Scientist: The target is a stress-response A/B barrel domain-containing protein from Burkholderiales, and the binder is a nanobody, numbered sequentially along its chain.

Target sequence: MFLHVVMLQLSGAADARFHDRVQGYCQRILAECDGVVGYAFRPNVASRSDGLTHAVVAAFADGPAHDRYQVSPAHQEMKTYMAGFIERLVVYDGEIPTFS

Starting nanobody: QVQLQESGGGLVQPGGSLRLSCAASGFTLGDDVVSWVRQAPGEGREWVSSINDDKRIKWYADSVKGRFTIARDNVKNTLYLLMDSLKSDDTAVYYCAKLFRIAGGFYRAYWGQGTQVTVSS

Here is the predicted structure of the unmutated complex.
């Protein structure tokens, strides 16, 4: 399994419309990209967050599935939309054991 | 070092047009996402438009859709915002913004100095 986590700080410009559109993209990615095990955009509830307010949390069957997602139309549209609302981000990408 | 420099703002009448420019130096705009944002006096920052020209993806805020056009010139390494049918509500400082990779593999948004657009009746 390949894990993809993007922790990010949203600006104050992100409103309900932004969140609705991003949720729509999560659904599109799950429908349009093969090998996506899970894909979500969620608040960061950790007290030790360094001000990173939200995360994309995703799991792919393998690294090649993640590579295809990276170049997919749904991801590229989502990335282009979200960029203007992000003040900073950090990424974790790595192979992990399959959870059962 | 890397810099973004906005220009082309000014005073215009309602219904007028302006072209804003954002010159990039120290890096290539390339296939990255670049955005325009604006801030009116006493207001929070408002997203205006984003482009990923390599992927032919453009986004516009509802408030500017049909009136503003985002474009990029790869030869000049410059981002543009063509603003038509300007309204008093468009009065703001306009910034271009991009996420840059910094030390430790982190990314941070950098903003230019901004350019003032004033639409006065």

Where is the site?

Colleague: It runs along a target helix, from Gln76 to Phe85, into a strand at Glu87 to Val90. The nanobody's CDR1, CDR2 and framework cover the helix, while CDR3 pairs with the strand. Nothing here has been made or assayed; structures and binding effects alike are predictions.

Scientist: In the first round, does p.Lys55Gly improve binding?

Colleague: No, a large regression is predicted. Lys55, in CDR2, has no steady target contact, yet the glycine variant cannot be placed reliably. The contacts don't explain why.

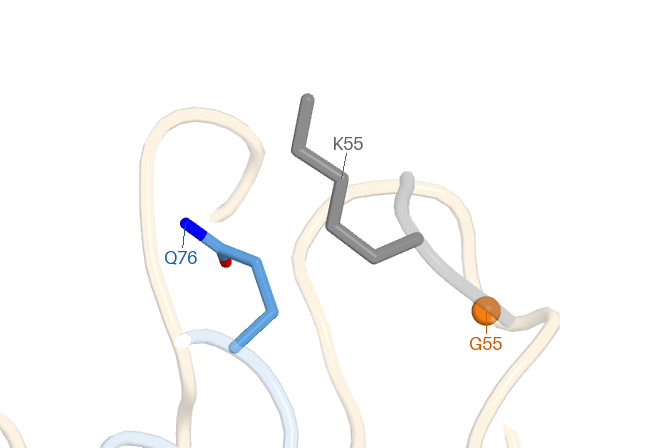
Substitution p.Lys55Gly on the baseline pose near target Gln76, with the old side chain gray, the new residue orange and the target blue. Here and below, any dashes link polar atoms that lie close in one sampled model; some don't hold up in repeat predictions, and the text doesn't count them.

Scientist: Does p.Asn52Asp bind more or less avidly than the baseline?

Colleague: Far less avidly, by prediction. Binder Asn52 hydrogen-bonds to target Gln76 and rests against Thr80, whereas aspartate yields no dependable complex. The shape is similar, so partly burying a charge may be the cost.

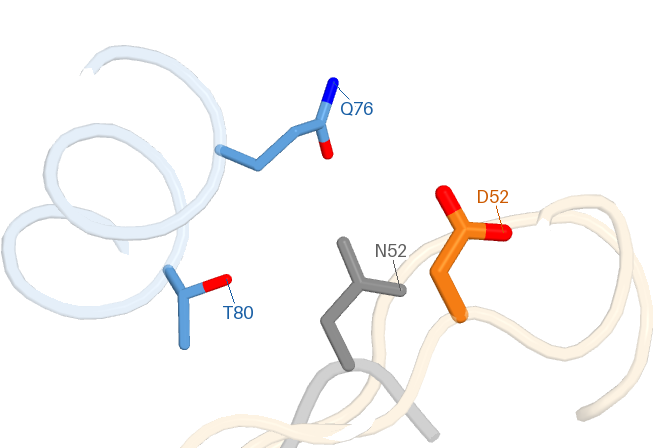
Substitution p.Asn52Asp with target Gln76 and Thr80.

Scientist: Would p.Val33Trp/p.Ser50Leu be a stronger or weaker candidate?

Colleague: Much weaker, as modelled. Val33, in CDR1, nestles against target Lys79, Thr80 and Ala83, and Ser50, in CDR2, also meets Thr80. With both enlarged, the binding mode is uncertain. Either could crowd the helix.

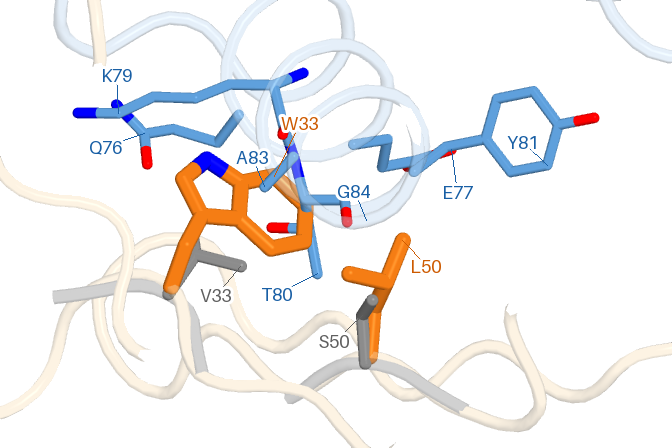
Substitutions p.Val33Trp/p.Ser50Leu on the baseline pose, with target Lys79, Thr80 and Ala83.

Scientist: Is p.Val33Leu tolerated without loss of affinity?

Colleague: No, predicted affinity falls sharply, and no clear pose emerges. Leucine is hydrophobic like valine but reaches farther, which suggests little spare room against the helix.

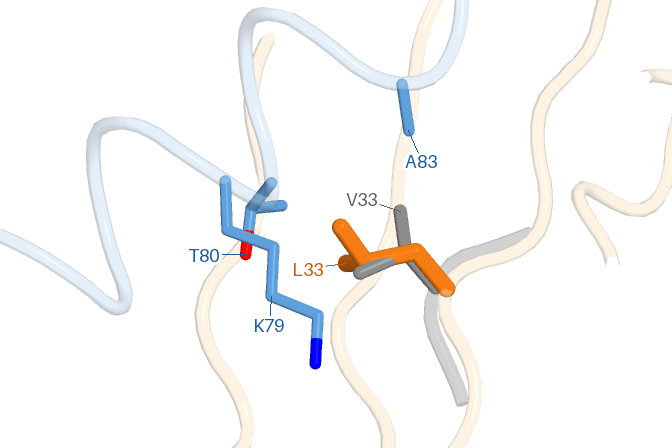
Substitution p.Val33Leu on the baseline pose, with target Lys79, Thr80 and Ala83.

Scientist: Is p.Ser35Glu a gain or a loss?

Colleague: A large predicted loss. Binder Ser35 only grazes target Ala83 and Gly84, and the variant has no convincing placement. A long, charged side chain probably finds neither space nor a partner there.

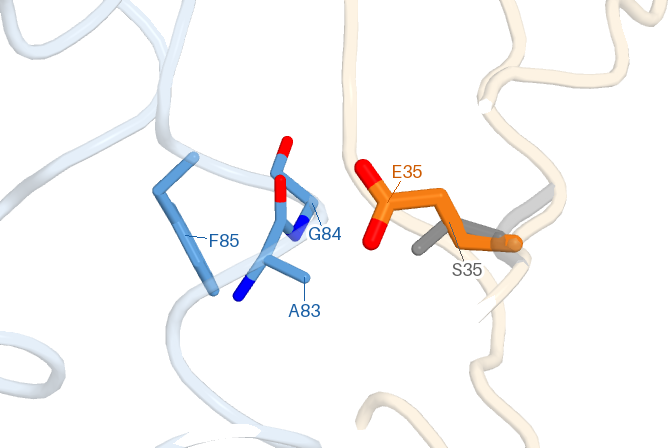
Substitution p.Ser35Glu on the baseline pose, with target Ala83, Gly84 and Phe85.

Scientist: Does p.Lys55Gly/p.Arg108Lys represent an improvement?

Colleague: No, a severe computed regression, without a trustworthy pose. Arg108, in CDR3, lies against target Arg88, and lysine keeps that like charge. Since Gly55 alone already does badly on this baseline, the lysine's effect is unknown.

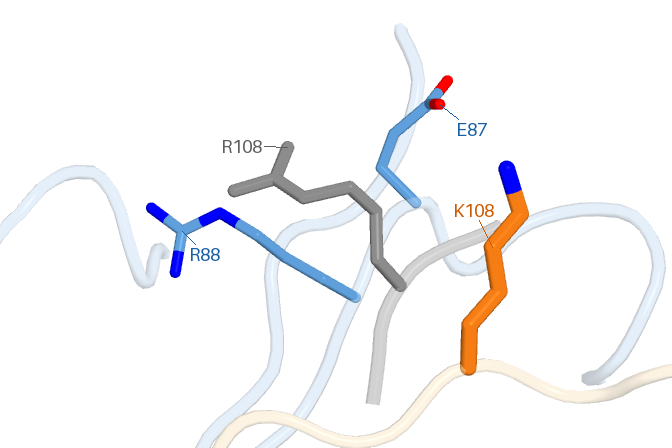
Substitution p.Arg108Lys with target Glu87 and Arg88.

Scientist: Does p.Val33Glu/p.Ser50Leu bind less or more avidly?

Colleague: Much less avidly, the prediction says. Two compact residues around target Thr80 give way to an acid and a larger hydrophobe, leaving the complex unresolved. Glutamate could in principle pair with target Lys79, but crowding or charge burial may outweigh that.

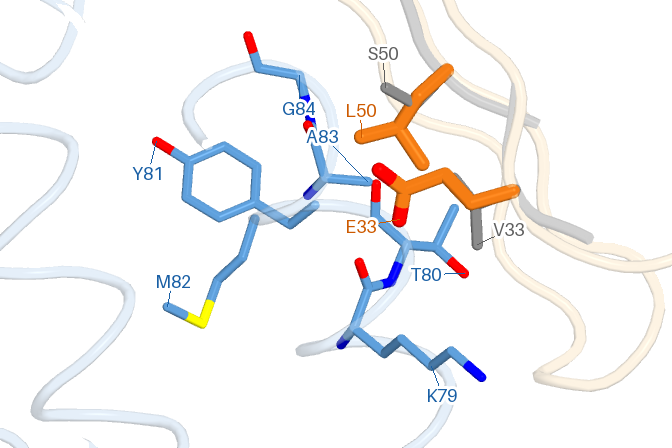
Substitutions p.Val33Glu/p.Ser50Leu on the baseline pose, with target Lys79, Thr80 and Ala83.

Scientist: Would p.Asp54Ser/p.Phe106Arg be stronger or weaker?

Colleague: Far stronger in the prediction, and it becomes the baseline. Binder position 54 has no stable contact either way. In CDR3, Phe106 leans on target Val90, while Arg106 just brushes Leu89. Binder Asp62 gains a salt bridge to target Arg21, though Val33 loses target Lys79 and Ser50 loses Thr80. Both substitutions make the binder more positive, which might help, but neither can take the credit alone.

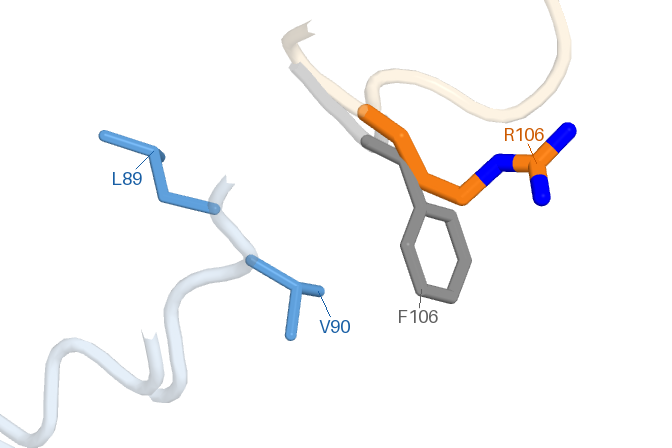
Substitution p.Phe106Arg with target Leu89 and Val90.

Scientist: Is p.Leu99Tyr tolerated?

Colleague: No, expected affinity drops steeply. Leu99, in CDR3, makes a hydrophobic contact with target Ile86, and tyrosine leaves no credible arrangement. Its rigid ring and hydroxyl may be too much for that space.

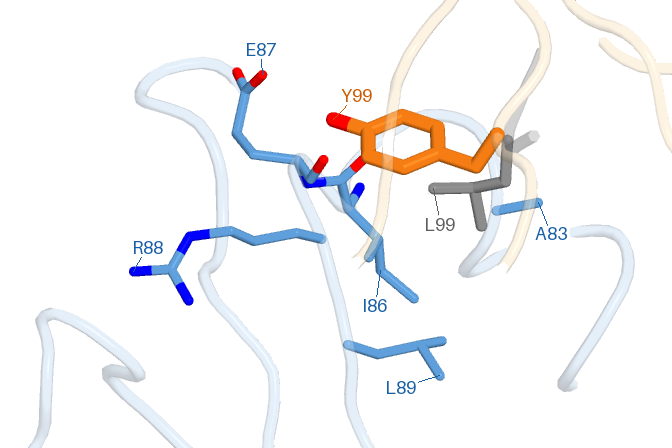
Substitution p.Leu99Tyr on the baseline pose, with target Ala83, Ile86 and Leu89.

Scientist: Is p.Val33Gln a gain or a loss for binding?

Colleague: A heavy modelled loss. Valine sits against target Thr80 and Ala83; with glutamine, the fit is in doubt. Leucine and glutamine differ in polarity but both outreach valine, so shape seems the likelier problem.

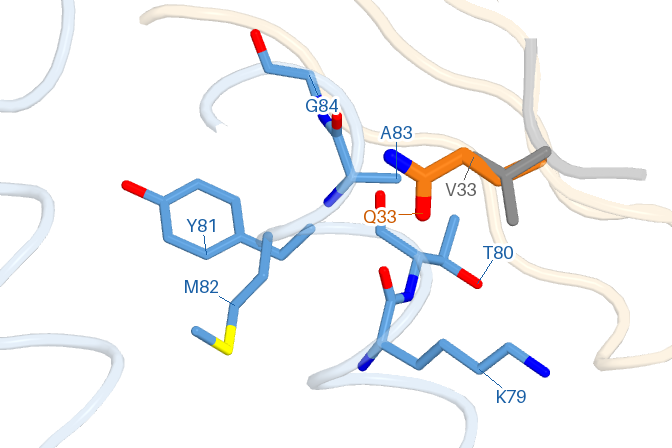
Substitution p.Val33Gln on the baseline pose, with target Lys79, Thr80 and Ala83.

Scientist: Does p.Trp59Ile/p.Tyr107Leu improve binding?

Colleague: No, predicted binding is about the same, so the baseline stays. Binder Trp59 touches target Arg21, Tyr25, Thr80 and Tyr81 and hydrogen-bonds to the Glu77 backbone; isoleucine keeps only Thr80 and Tyr81. Leu107 preserves tyrosine's packing and backbone hydrogen bond with target Leu89. Binder Asp62 loses its Arg21 bridge, while Ser50 regains target Thr80 and Asn52 bonds to Gln76. Neither aromatic ring seems essential, although opposing effects could cancel.

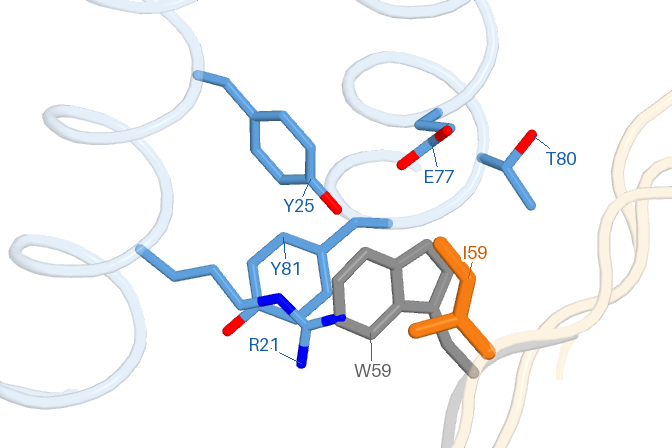
Substitution p.Trp59Ile with target Arg21, Tyr25, Glu77, Thr80 and Tyr81.

Scientist: On the present baseline, does p.Lys55Gly bind more or less avidly?

Colleague: More avidly, by prediction, and it is carried forward. Here Lys55 rests on target Gln76. Glycine gives that up, and binder Ser50 recovers its contact with target Thr80. The reversal from the first round shows that context matters. Perhaps a flexible glycine suits the loop beside Ser54 but not Asp54, though Arg106 also differs.

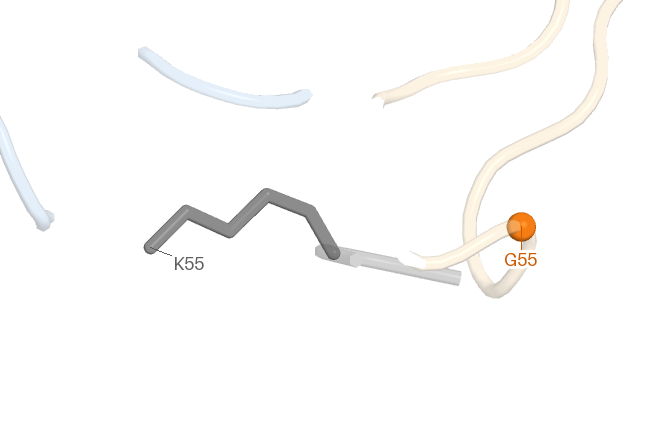
Substitution p.Lys55Gly, with the previous binder laid onto the new pose.

Scientist: Would p.Arg108Pro be a stronger or weaker candidate?

Colleague: Far weaker, as computed, with no settled pose. It removes the like charge beside target Arg88, but also the packing against it. Proline may also distort the backbone between binder Tyr107 and Ala109, which hydrogen-bond to target Leu89 and Glu87.

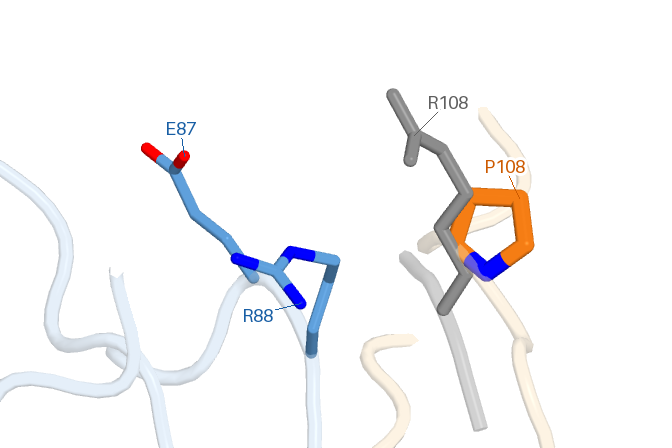
Substitution p.Arg108Pro on the baseline pose, with target Glu87 and Arg88.

Scientist: Is p.Tyr107His tolerated without loss of affinity?

Colleague: No, much of the predicted affinity is lost. Tyr107 holds target Leu89 through backbone and side chain, while the histidine variant cannot be confidently positioned. Leucine keeps those contacts in the earlier pair, so histidine may be too polar.

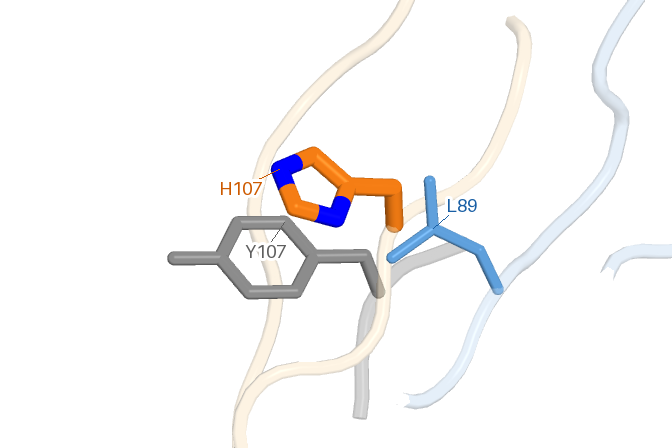
Substitution p.Tyr107His with target Leu89.

Scientist: Is p.Ile57Asn a gain or a loss?

Colleague: A large computed loss. Ile57, in CDR2, spans target Gln76, Glu77 and Thr80. Asparagine lets go of Gln76, and binder Arg108 stops packing against target Arg88. Even polar helix residues expose carbon surfaces, which isoleucine probably covers better.

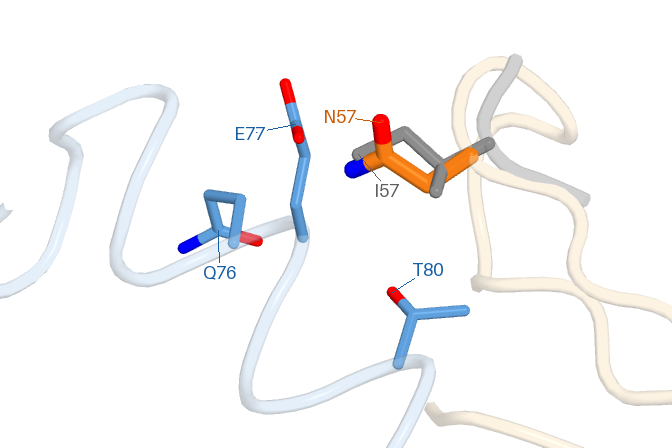
Substitution p.Ile57Asn with target Gln76, Glu77 and Thr80.

Scientist: Is p.Ser54Thr an improvement?

Colleague: No, modelled binding is essentially unchanged, and Ser54 stays. Neither side chain steadily engages the target, so the extra methyl presumably has little to act on.

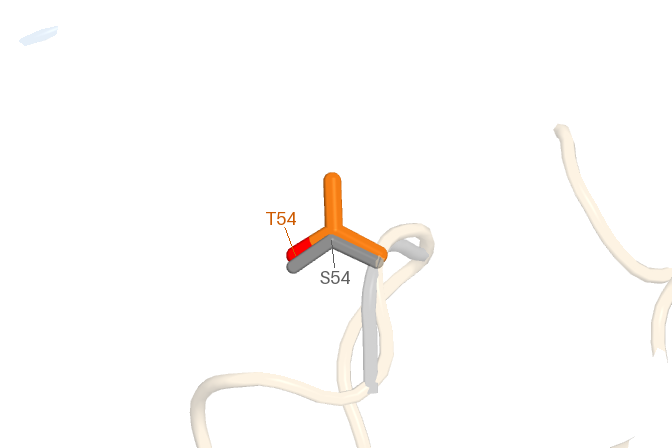
Substitution p.Ser54Thr in close-up.

Scientist: Does p.Trp59Leu bind less or more avidly?

Colleague: More avidly, in the prediction, and it joins the baseline. Leucine gives up target Arg21, Tyr25 and the hydrogen bond to Glu77, but lies against Glu77, Thr80 and Tyr81. Binder Val33 also regains target Lys79. A smaller hydrophobe may let the nanobody seat better on the helix.

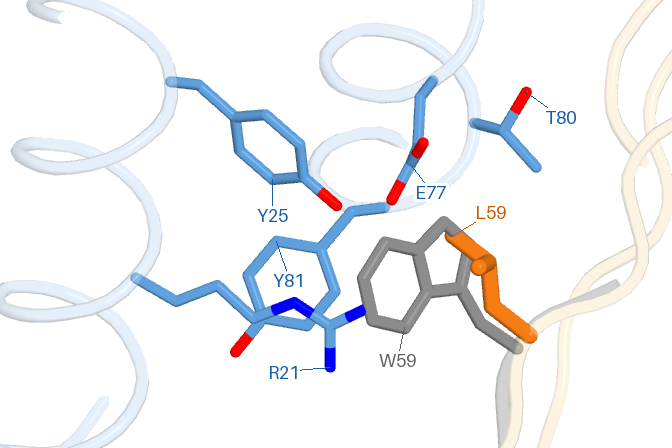
Substitution p.Trp59Leu with target Arg21, Tyr25, Glu77, Thr80 and Tyr81.

Scientist: Would p.Ser50Tyr be stronger or weaker?

Colleague: Much weaker, as predicted. Binder Ser50 tucks against target Thr80, and tyrosine gives no reliable complex. The gap is probably too narrow for a ring.

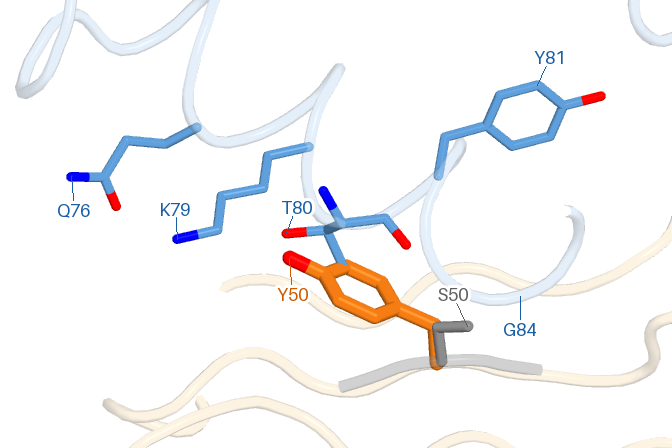
Substitution p.Ser50Tyr on the baseline pose, with target Thr80, Tyr81 and Gly84.

Scientist: Which design ranks best overall?

Colleague: The one carrying p.Asp54Ser/p.Lys55Gly/p.Trp59Leu/p.Phe106Arg. It is predicted to bind far better than the start, with a confidently modelled interface.

Its sequence: QVQLQESGGGLVQPGGSLRLSCAASGFTLGDDVVSWVRQAPGEGREWVSSINDSGRIKLYADSVKGRFTIARDNVKNTLYLLMDSLKSDDTAVYYCAKLFRIAGGRYRAYWGQGTQVTVSS

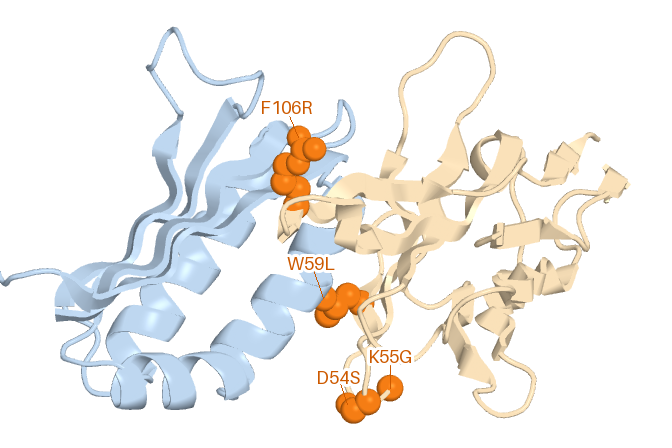
The whole final complex, with the target pale blue, the binder pale orange and side chains that differ from the start as orange spheres.

Scientist: What does this target want from a binder?

Colleague: The predictions favor a close fit around target Thr80: compact Val33, small Ser50, neutral Asn52, and aliphatic Ile57 and Leu59. Binder Trp47 covers target Tyr81, Gly84 and Phe85, while binder Asp32 and Arg45 form salt bridges with target Lys79 and Glu87, though no round varies those three.

Toward the strand, they favor Leu99 against target Ile86, a hydrophobic residue at binder position 107 against Leu89, and backbone pairing through binder positions 107 and 109. Arg106, which meets target Val90 in the final complex, is favored together with Ser54, and Gly55 only with that pair in place.

They argue against longer side chains at binder positions 33, 35, 50 and 99, aspartate at 52, asparagine at 57, histidine at 107 and proline at 108.